Q: Which surface does this nanobody cover on its target, an acyl-CoA synthetase from Enterobacterales?

Target sequence: MSQQGLEALLRPKSIAVIGASMKPHRAGYLMMRNLLAGGFNGPVLPVTPAWKAVLGVMAWPDIASLPFTPDLAILCTNASRNPALLDALGAKGCKRALSFLLHVAT

Starting nanobody: QVQLVETGGGLVQAGGSLRLSCAASGRTSSIAIVAWFRQAPGTEREFVALILRRRIKIYADSVKGRFVISRDNDKNMAYLQMNSLKSEDTAIYYCGAIDDDSSVLDVSPGGIDYWGQGTQVTVSS

Backbone model:
Amino acid sequence: MSQQGLEALLRPKSIAVIGASMKPHRAGYLMMRNLLAGGFNGPVLPVTPAWKAVLGVMAWPDIASLPFTPDLAILCTNASRNPALLDALGAKGCKRALSFLLHVAT
Amino acid sequence: QVQLVETGGGLVQAGGSLRLSCAASGRTSSIAIVAWFRQAPGTEREFVALILRRRIKIYADSVKGRFVISRDNDKNMAYLQMNSLKSEDTAIYYCGAIDDDSSVLDVSPGGIDYWGQGTQVTVSS
């Protein structure tokens, strides 16, 4: 059976970045840069309808199109979209999510 | 239920280093995320770094390569090693913590469950 949601948060084996972006001011850009540059060695799955790739990593247009269920999803989109995104994550079987919204740099 | 106390702030010359500590007490075993934010006068609190448990570390672009976040769960401590400090790093630094009490966690200032009181870092040239 799948691991508990605690295991997915403690030791995620794969991470989806919902709202990944090539626009440098966006949380989805910062998140992708950090995950790719850090010590995380598992798959990073950018989810965005806007780009075919983010920082050289193949992107997926929506959660349903992901090739497998990610252990952890990081939501880098406008919070108003979170209910619909959480429903899609639930349908995909993803048990843990983290909403990551930065300050707005000026 | 959880109390956070920052220490290690102070006055330092540009190019110098400081190590901030965040001591957690109370019911700390459920803390999933420790994050550092900072606030200069006239600005909103801005994200500096976070650590998810012990593995995933996320940094703001302005500090990446200079700051290192770490966590010692046995001691209920989190640390921010700040190297190559610049005058722009002058701010009150706050540690925040998020409980693992929901399937969805929010790492914005509004989603932080516990805040420390802050510690002043002043970088002089």
């Amino acid at each position: 059976m799948s691991q508990q949601g605690l295991e997915a948060l403690l030791r995620p084996k794969s991470i989806a970045v919902i709202g990944a972006s090539m626009k440098p001011h966006r949380a989805g850009y910062l998140m992708m840069r950090n995950l790719l540059a850090g010590g995380f060695n598992g798959p990073v799955l950018p989810v965005t309808p806007a780009w075919k790739a983010v920082l050289g990593v193949m992107a997926w247009p929506d959660i349903a199109s992901l090739p497998f269920t990610p252990d952890l999803a990081i939501l880098c989109t406008n919070a108003s979209r979170n209910p619909a995104l959480l429903d899609a994550l639930g349908a995909k079987g993803c048990k843990r999510a983290l909403s990551f919204l930065l300050h707005v740099a000026t | 239920q959880v109390q956070l106390v920052e220490t290690g702030g102070g006055l330092v010359q540009a190019g110098g280093s400081l190590r901030l500590s965040c001591a957690a007490s109370g019911r700390t075993s459920s803390i999933a995320i420790v994050a550092w934010f900072r606030q200069a006068p006239g600005t909103e609190r801005e994200f500096v770094a976070l650590i998810l448990r012990r593995r995933i570390k996320i940094y703001a672009d302005s500090v990446k390569g200079r700051f290192v976040i770490s966590r010692d769960n046995d001691k209920n401590m989190a640390y921010l090693q700040m190297n190559s400090l610049k005058s722009e790093d002058t701010a009150i630094y706050y540690c925040g913590a998020i409980d693992d009490d929901s399937s969805v966690l929010d790492v914005s200032p509004g989603g932080i469950d516990y805040w420390g009181q802050g510690t002043q870092v002043t970088v002089s040239s």

A: A largely hydrophobic patch spanning the target's helices around Leu9 and Asn34 and its strand from Arg96 to Phe100. Every structure and binding outcome here is predicted, not measured. Numbering runs sequentially along each chain, without an antibody scheme.

Q: Each variant is compared with the template, the best design so far. Binder Ser102, in CDR3, hydrogen-bonds to target Arg96 through the backbone. Is S102G a good or bad idea?

A: Bad: predicted binding drops sharply, and no reliable pose emerges. Glycine may loosen this version of the loop. The template stays.

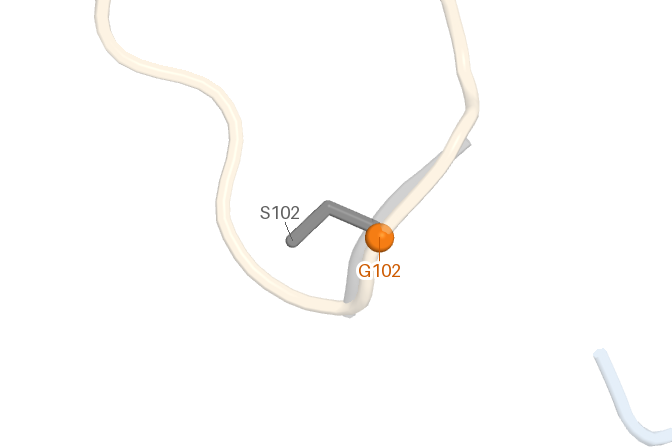
S102G, with no target residue near enough to draw; close-ups show old side chains in gray, new ones in orange and target residues in blue. Here and below, any dashes link polar atoms that lie close in one sampled model; the discussion ignores those that don't recur across predictions.

Q: Binder Asp101, in CDR3, has no consistent target contact. Does D101N improve binding, or is it a liability?

A: It greatly improves predicted binding and enters the template. Asparagine makes no consistent contact either, though binder Leu105 replaces Val107 against target Leu98. Removing a charge may settle the loop, but the contacts don't explain the gain.

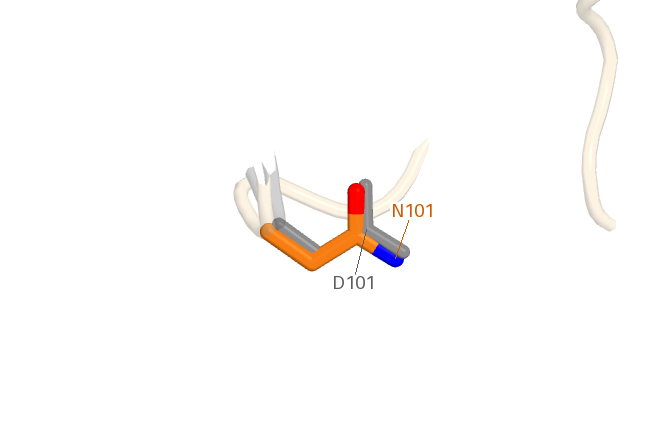
D101N, with no target residue near enough to draw.

Q: With Asn101 present, binder Ser102 still bonds to target Arg96. Is S102G now a stronger or weaker candidate?

A: Neither; it looks equivalent in the prediction and isn't kept. Glycine retains the backbone bond, and binder Asp100 reaches target Met1. Whether serine is dispensable apparently depends on its neighbour.

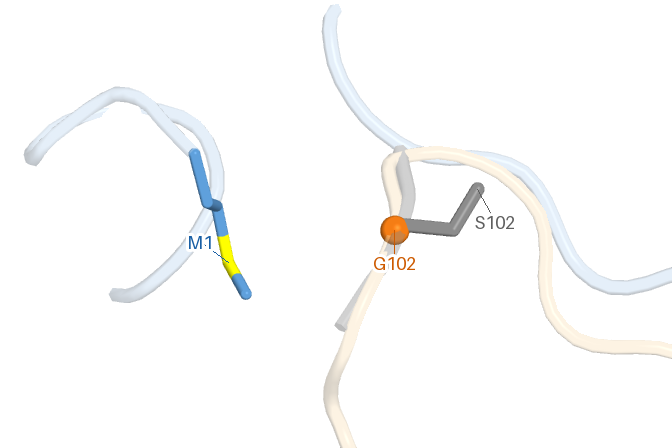
S102G beside target Met1.

Q: Binder Val107, in CDR3, pairs backbones with target Ser99 and rests against Phe100. Would V107F help or hurt?

A: Neither, by prediction, so valine stays. Phenylalanine keeps those contacts and adds a backbone bond to target Leu101, while binder Leu105 leaves target Leu98. The ring seems to fit without net benefit.

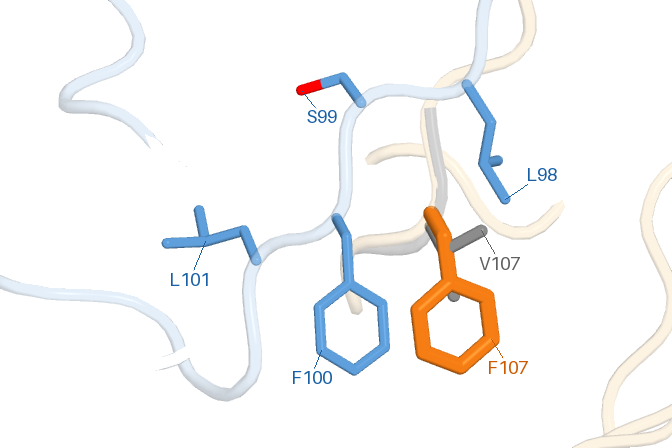
V107F with target Leu98, Ser99, Phe100 and Leu101.

Q: Binder Tyr59, in CDR2, has a backbone hydrogen bond with target Asn34. How would you categorise Y59F?

A: As affinity-neutral in the model, and it isn't adopted. The bond persists, suggesting the hydroxyl contributes little.

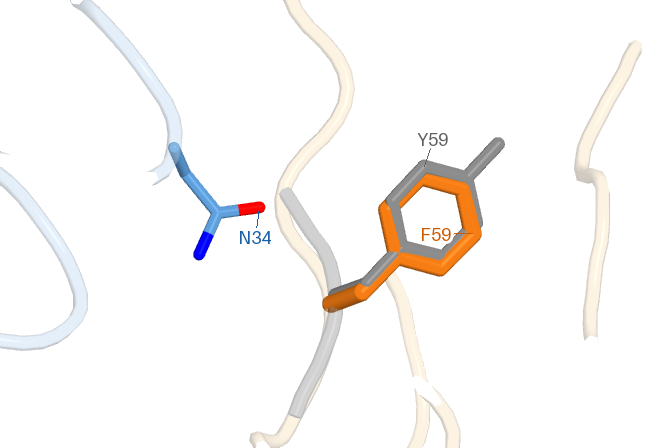
Y59F beside target Asn34.

Q: Binder Leu105, in CDR3, pairs backbones with target Ala97 and Ser99 and touches Leu98. Is L105I a good idea?

A: No, predicted binding drops, so leucine stays. The pairing survives, but isoleucine meets target Leu9 instead of Leu98. Branching nearer the backbone probably fits less well.

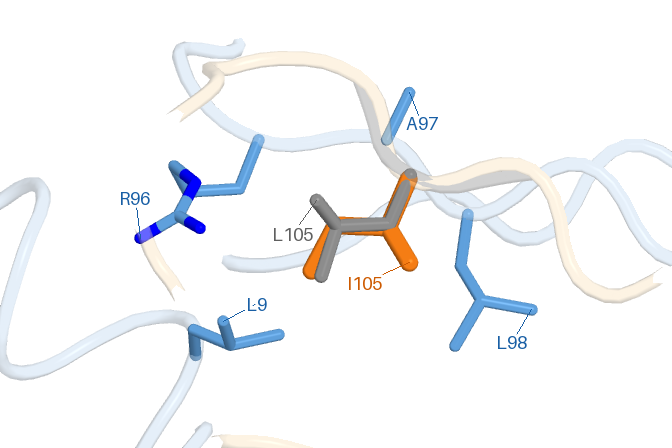
L105I with target Leu9, Arg96, Ala97 and Leu98.

Q: Binder Ile56, in CDR2, lies against target Pro12. Is I56E an improvement or a liability?

A: A severe predicted liability, and it is discarded. The model finds no dependable arrangement, plausibly because charge is costly in this hydrophobic spot.

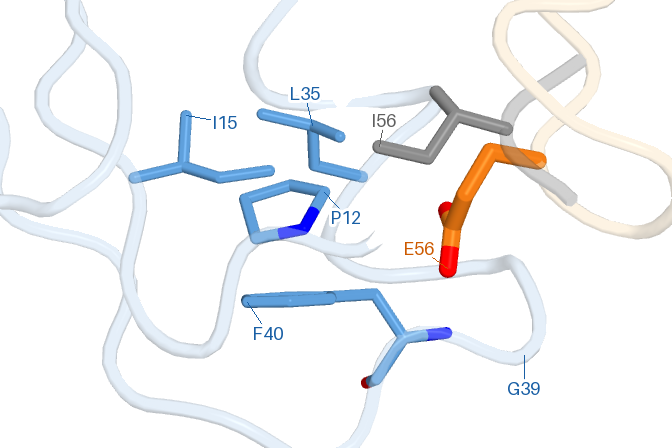
I56E with target Pro12, Ile15, Leu35, Gly39 and Phe40.

Q: Would I56V, at that same contact with target Pro12, be stronger or weaker?

A: Weaker, the prediction suggests, so isoleucine stays. Valine loses Pro12 and only grazes target Ile15 and Leu35, though binder Lys64 gains a bond to target Arg33's backbone. The shorter side chain probably underfills the site.

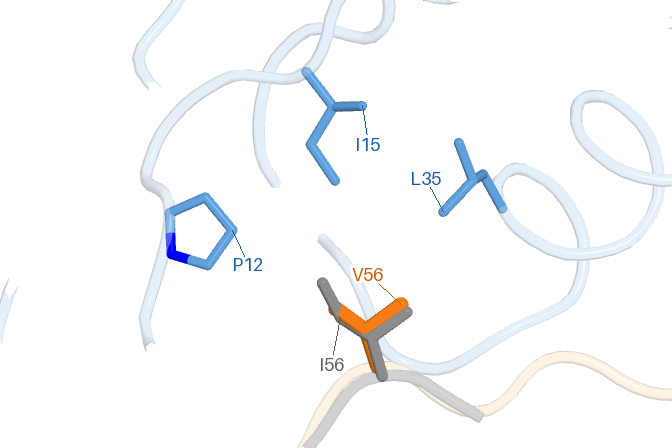
I56V with target Pro12, Ile15 and Leu35.

Q: In CDR2, binder Arg53 touches target Leu10, while Arg54 has no lasting contact. Would R53G with R54E help or hurt?

A: They help predicted binding, and both join the template. Gly53 just brushes Leu10, Glu54 finds no lasting partner, and binder Val107 takes target Leu98 back from Leu105. Less positive charge near target Arg11 may help, but neither mutation can be credited alone.

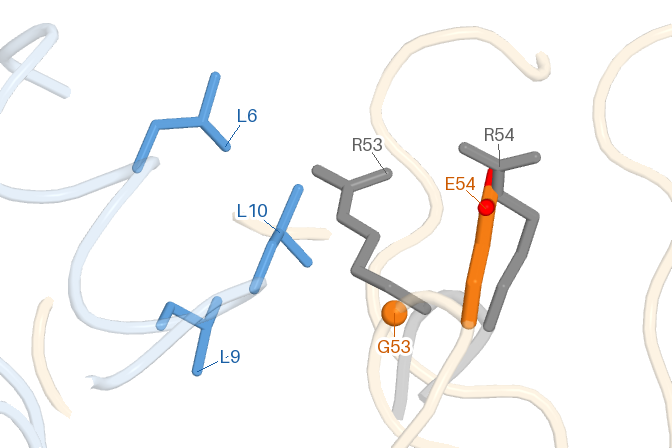
R53G and R54E with target Leu6, Leu9 and Leu10.

Q: Binder Asp100, in CDR3, touches target Leu9 and forms a salt bridge with Arg96, to which binder Ser102 also bonds. Categorise D100M with S102L.

A: Strongly affinity-reducing in the prediction, so neither stays. Met100 lies against target Met1, Leu6, Leu9 and Leu10, and Leu102 skims Met1, but both links to Arg96 vanish. The added packing apparently cannot replace them.

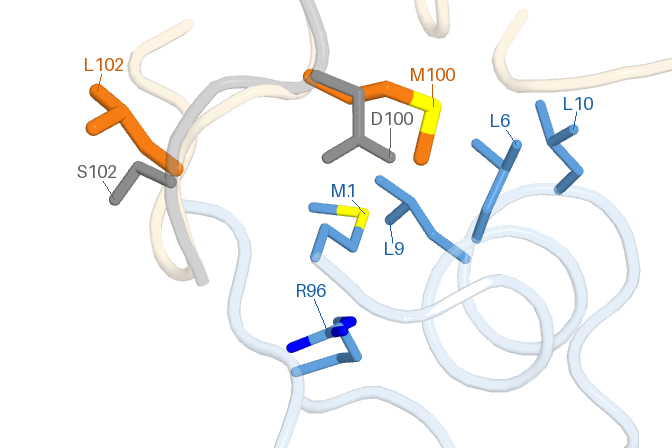
D100M and S102L with target Met1, Leu6, Leu9, Leu10 and Arg96.

Q: Binder Ile33, in CDR1, sits against target Leu98. I33E: good idea or bad?

A: Bad; computed affinity falls steeply, and isoleucine stays. Glutamate leaves Leu98 and scarcely reaches target Leu9, which binder Leu52 releases. Charge among these leucines probably costs more than binder Glu54's new salt bridge with target Arg11 repays.

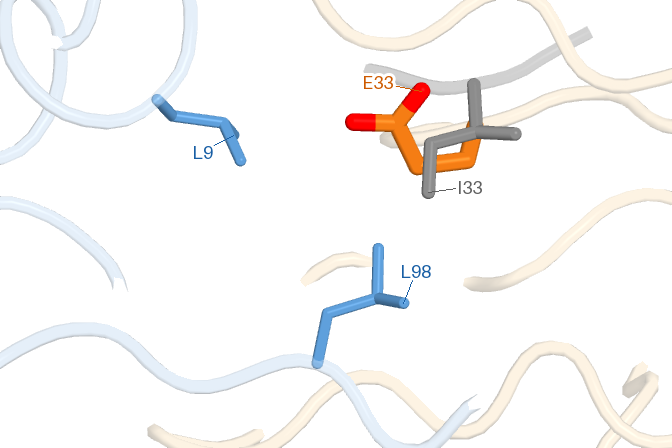
I33E with target Leu9 and Leu98.

Q: In CDR2, binder Gly53 brushes target Leu10, and Ile58 nestles among target Met31, Asn34, Leu35 and Phe100. Does G53S with I58Y improve binding?

A: No, the pair is a major predicted liability and is dropped. Ser53 still only brushes Leu10, while Tyr58 trades target Leu35 for Leu30. The ring may be too bulky, though its effect isn't isolated.

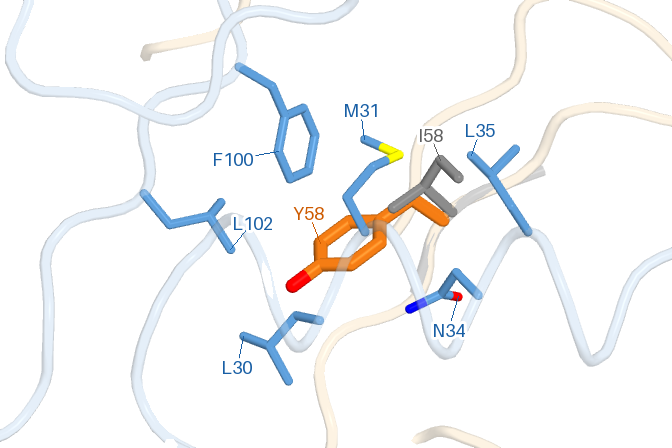
I58Y with target Leu30, Met31, Asn34, Leu35, Phe100 and Leu102.

Q: Binder Asp106, in CDR3, makes only glancing contact with target Ser99. Is D106T stronger or weaker?

A: Stronger, as modelled, and it joins the template. Thr106 and binder Ser108 now meet target Leu101, and framework Phe37 reaches target Leu102, although binder Phe47 and Leu50 leave target Phe100. An uncharged, methyl-bearing residue probably suits this hydrophobic loop better.

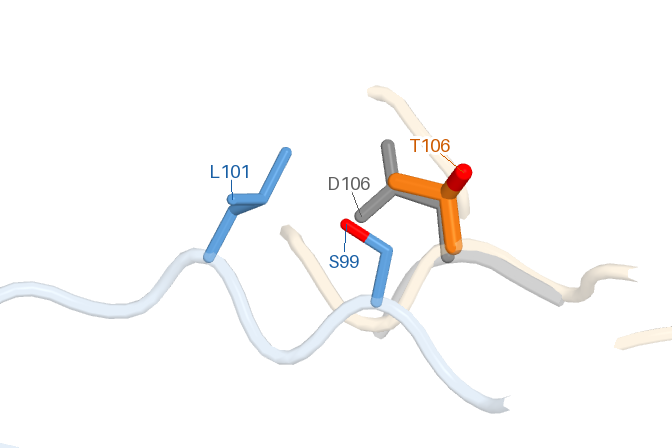
D106T with target Ser99 and Leu101.

Q: In CDR2, binder Leu52 touches target Leu9, and Ile56 touches target Pro12. Would L52M with I56L help or hurt?

A: They hurt predicted binding and aren't kept. Met52 holds Leu9 and adds target Leu98, while Leu56 moves from Pro12 to target Leu35. Losing Pro12 echoes I56V, but either mutation could be responsible.

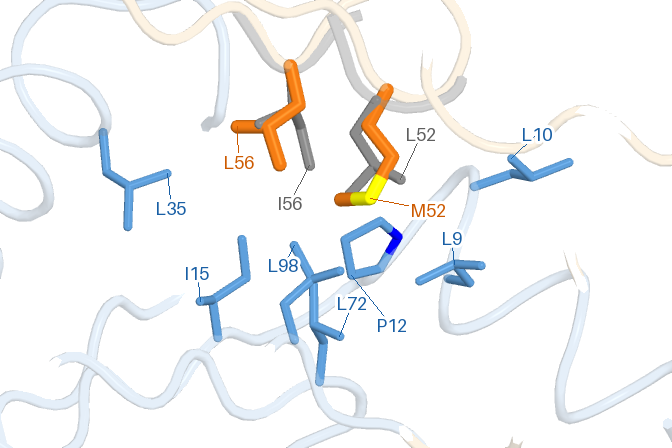
L52M and I56L with target Leu9, Leu10, Pro12, Ile15, Leu35, Leu72 and Leu98.

Q: Binder Ser108, in CDR3, rests against target Leu101. How does S108L classify?

A: Affinity-reducing, by prediction, so serine stays. Leucine still touches Leu101, but contacts shift: binder Phe47 and Leu50 regain target Phe100, while binder Phe37 loses target Leu102 and binder Ser103 its bond to target Arg96. The extra bulk may displace the loop.

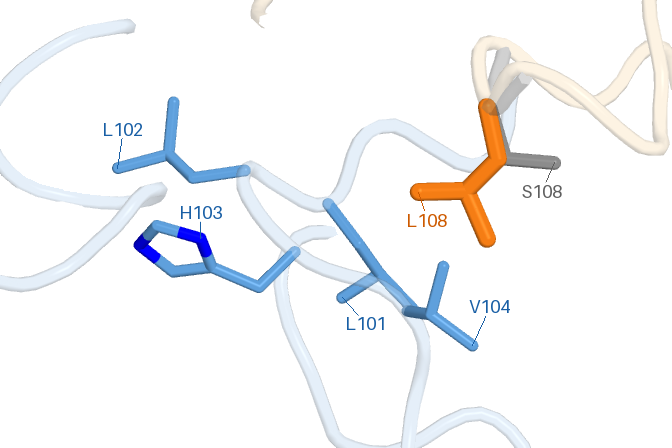
S108L with target Leu101, Leu102, His103 and Val104.

Q: Binder Leu52 leans on target Leu9. Is L52E a good or bad idea?

A: Bad; expected binding plunges, and leucine stays. No credible pose appears, probably because a carboxylate is poorly accommodated among the target's leucines.

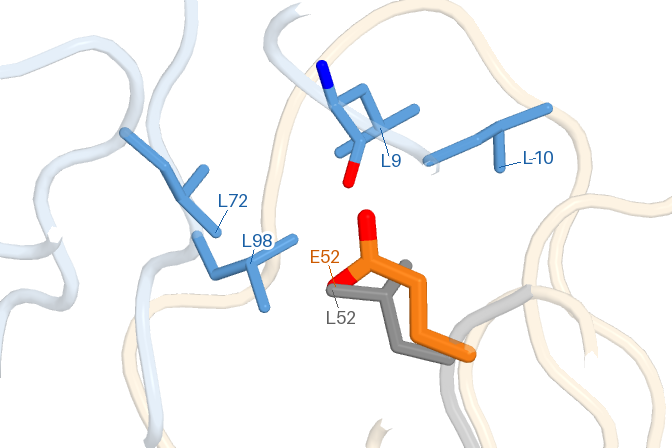
L52E laid onto the earlier design's pose, with target Leu9, Leu10, Leu72 and Leu98.

Q: Binder Tyr59 bonds to target Asn34, and CDR3's Ser103 to target Arg96 and Ala97, all through backbone. Is Y59F with S103E an improvement or a liability?

A: Neither; the pair is predicted to be neutral and isn't adopted. Those bonds persist, and Glu103 also touches target Met1. Backbone bonding likely explains the tolerance.

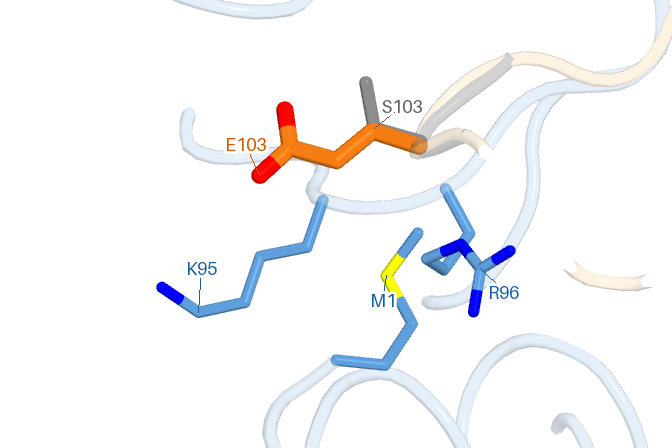
S103E with target Met1, Lys95 and Arg96.

Q: Binder Asp100 touches target Leu9 and pairs with Arg96, while CDR3's Val104 contacts target Leu86 and Ala97. Is D100W with V104M stronger or weaker?

A: Far weaker in the prediction, so the template stands. Trp100 meets target Met1 and Leu6 instead, and Met104 has no stable contact. The salt bridge goes, as do the backbone bonds of binder Ser102 and Ser103, suggesting that the pair unseats this end of CDR3.

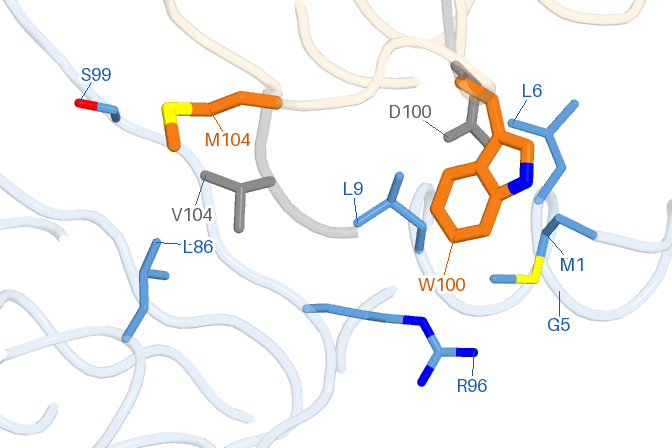
D100W and V104M with target Met1, Gly5, Leu6, Leu9, Leu86, Arg96 and Ser99.

Q: Which design is best overall?

A: The one carrying R53G, R54E, D101N and D106T. Its predicted binding is far better than the starting nanobody's, with a confidently modelled interface.

Final sequence: QVQLVETGGGLVQAGGSLRLSCAASGRTSSIAIVAWFRQAPGTEREFVALILGERIKIYADSVKGRFVISRDNDKNMAYLQMNSLKSEDTAIYYCGAIDDNSSVLTVSPGGIDYWGQGTQVTVSS

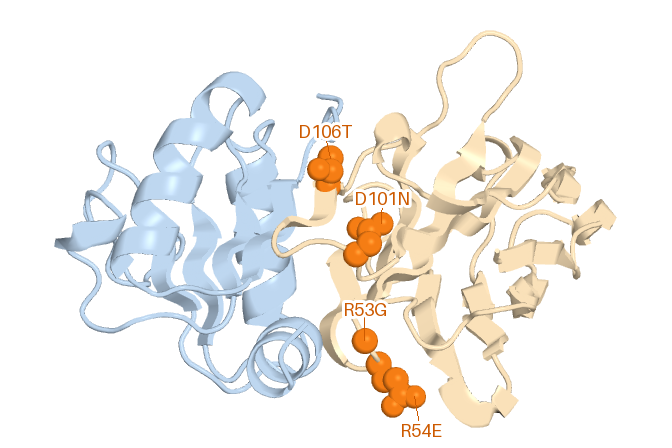
The final complex, with the target pale blue, the binder pale orange and side chains that differ from the start as orange spheres.

Q: What does this target want from a binder?

A: The predictions favor a CDR3 whose backbone, through binder Ser103, Leu105 and Val107, pairs with target Ala97, Ser99 and Leu101. Beside it they favor binder Asp100 opposite target Arg96, though that aspartate is only ever replaced alongside another mutation.

They also favor closely fitting aliphatic side chains: binder Ile33 on target Leu98, Leu52 on Leu9, Ile56 on Pro12, and Leu105 on Leu9 and Leu98. Paired mutations more tentatively support binder Ile58 and Val104. Elsewhere on the binder, they prefer uncharged Asn101 and Thr106, a small residue at 108, and Gly53 with Glu54 over the original arginines, while positions 59, 103 and 107 tolerate the substitutions tried.

They argue against glutamate at binder positions 33, 52 and 56, against reshaping Ile56 or Leu105, and against adding hydrophobic bulk at the expense of the links to target Arg96.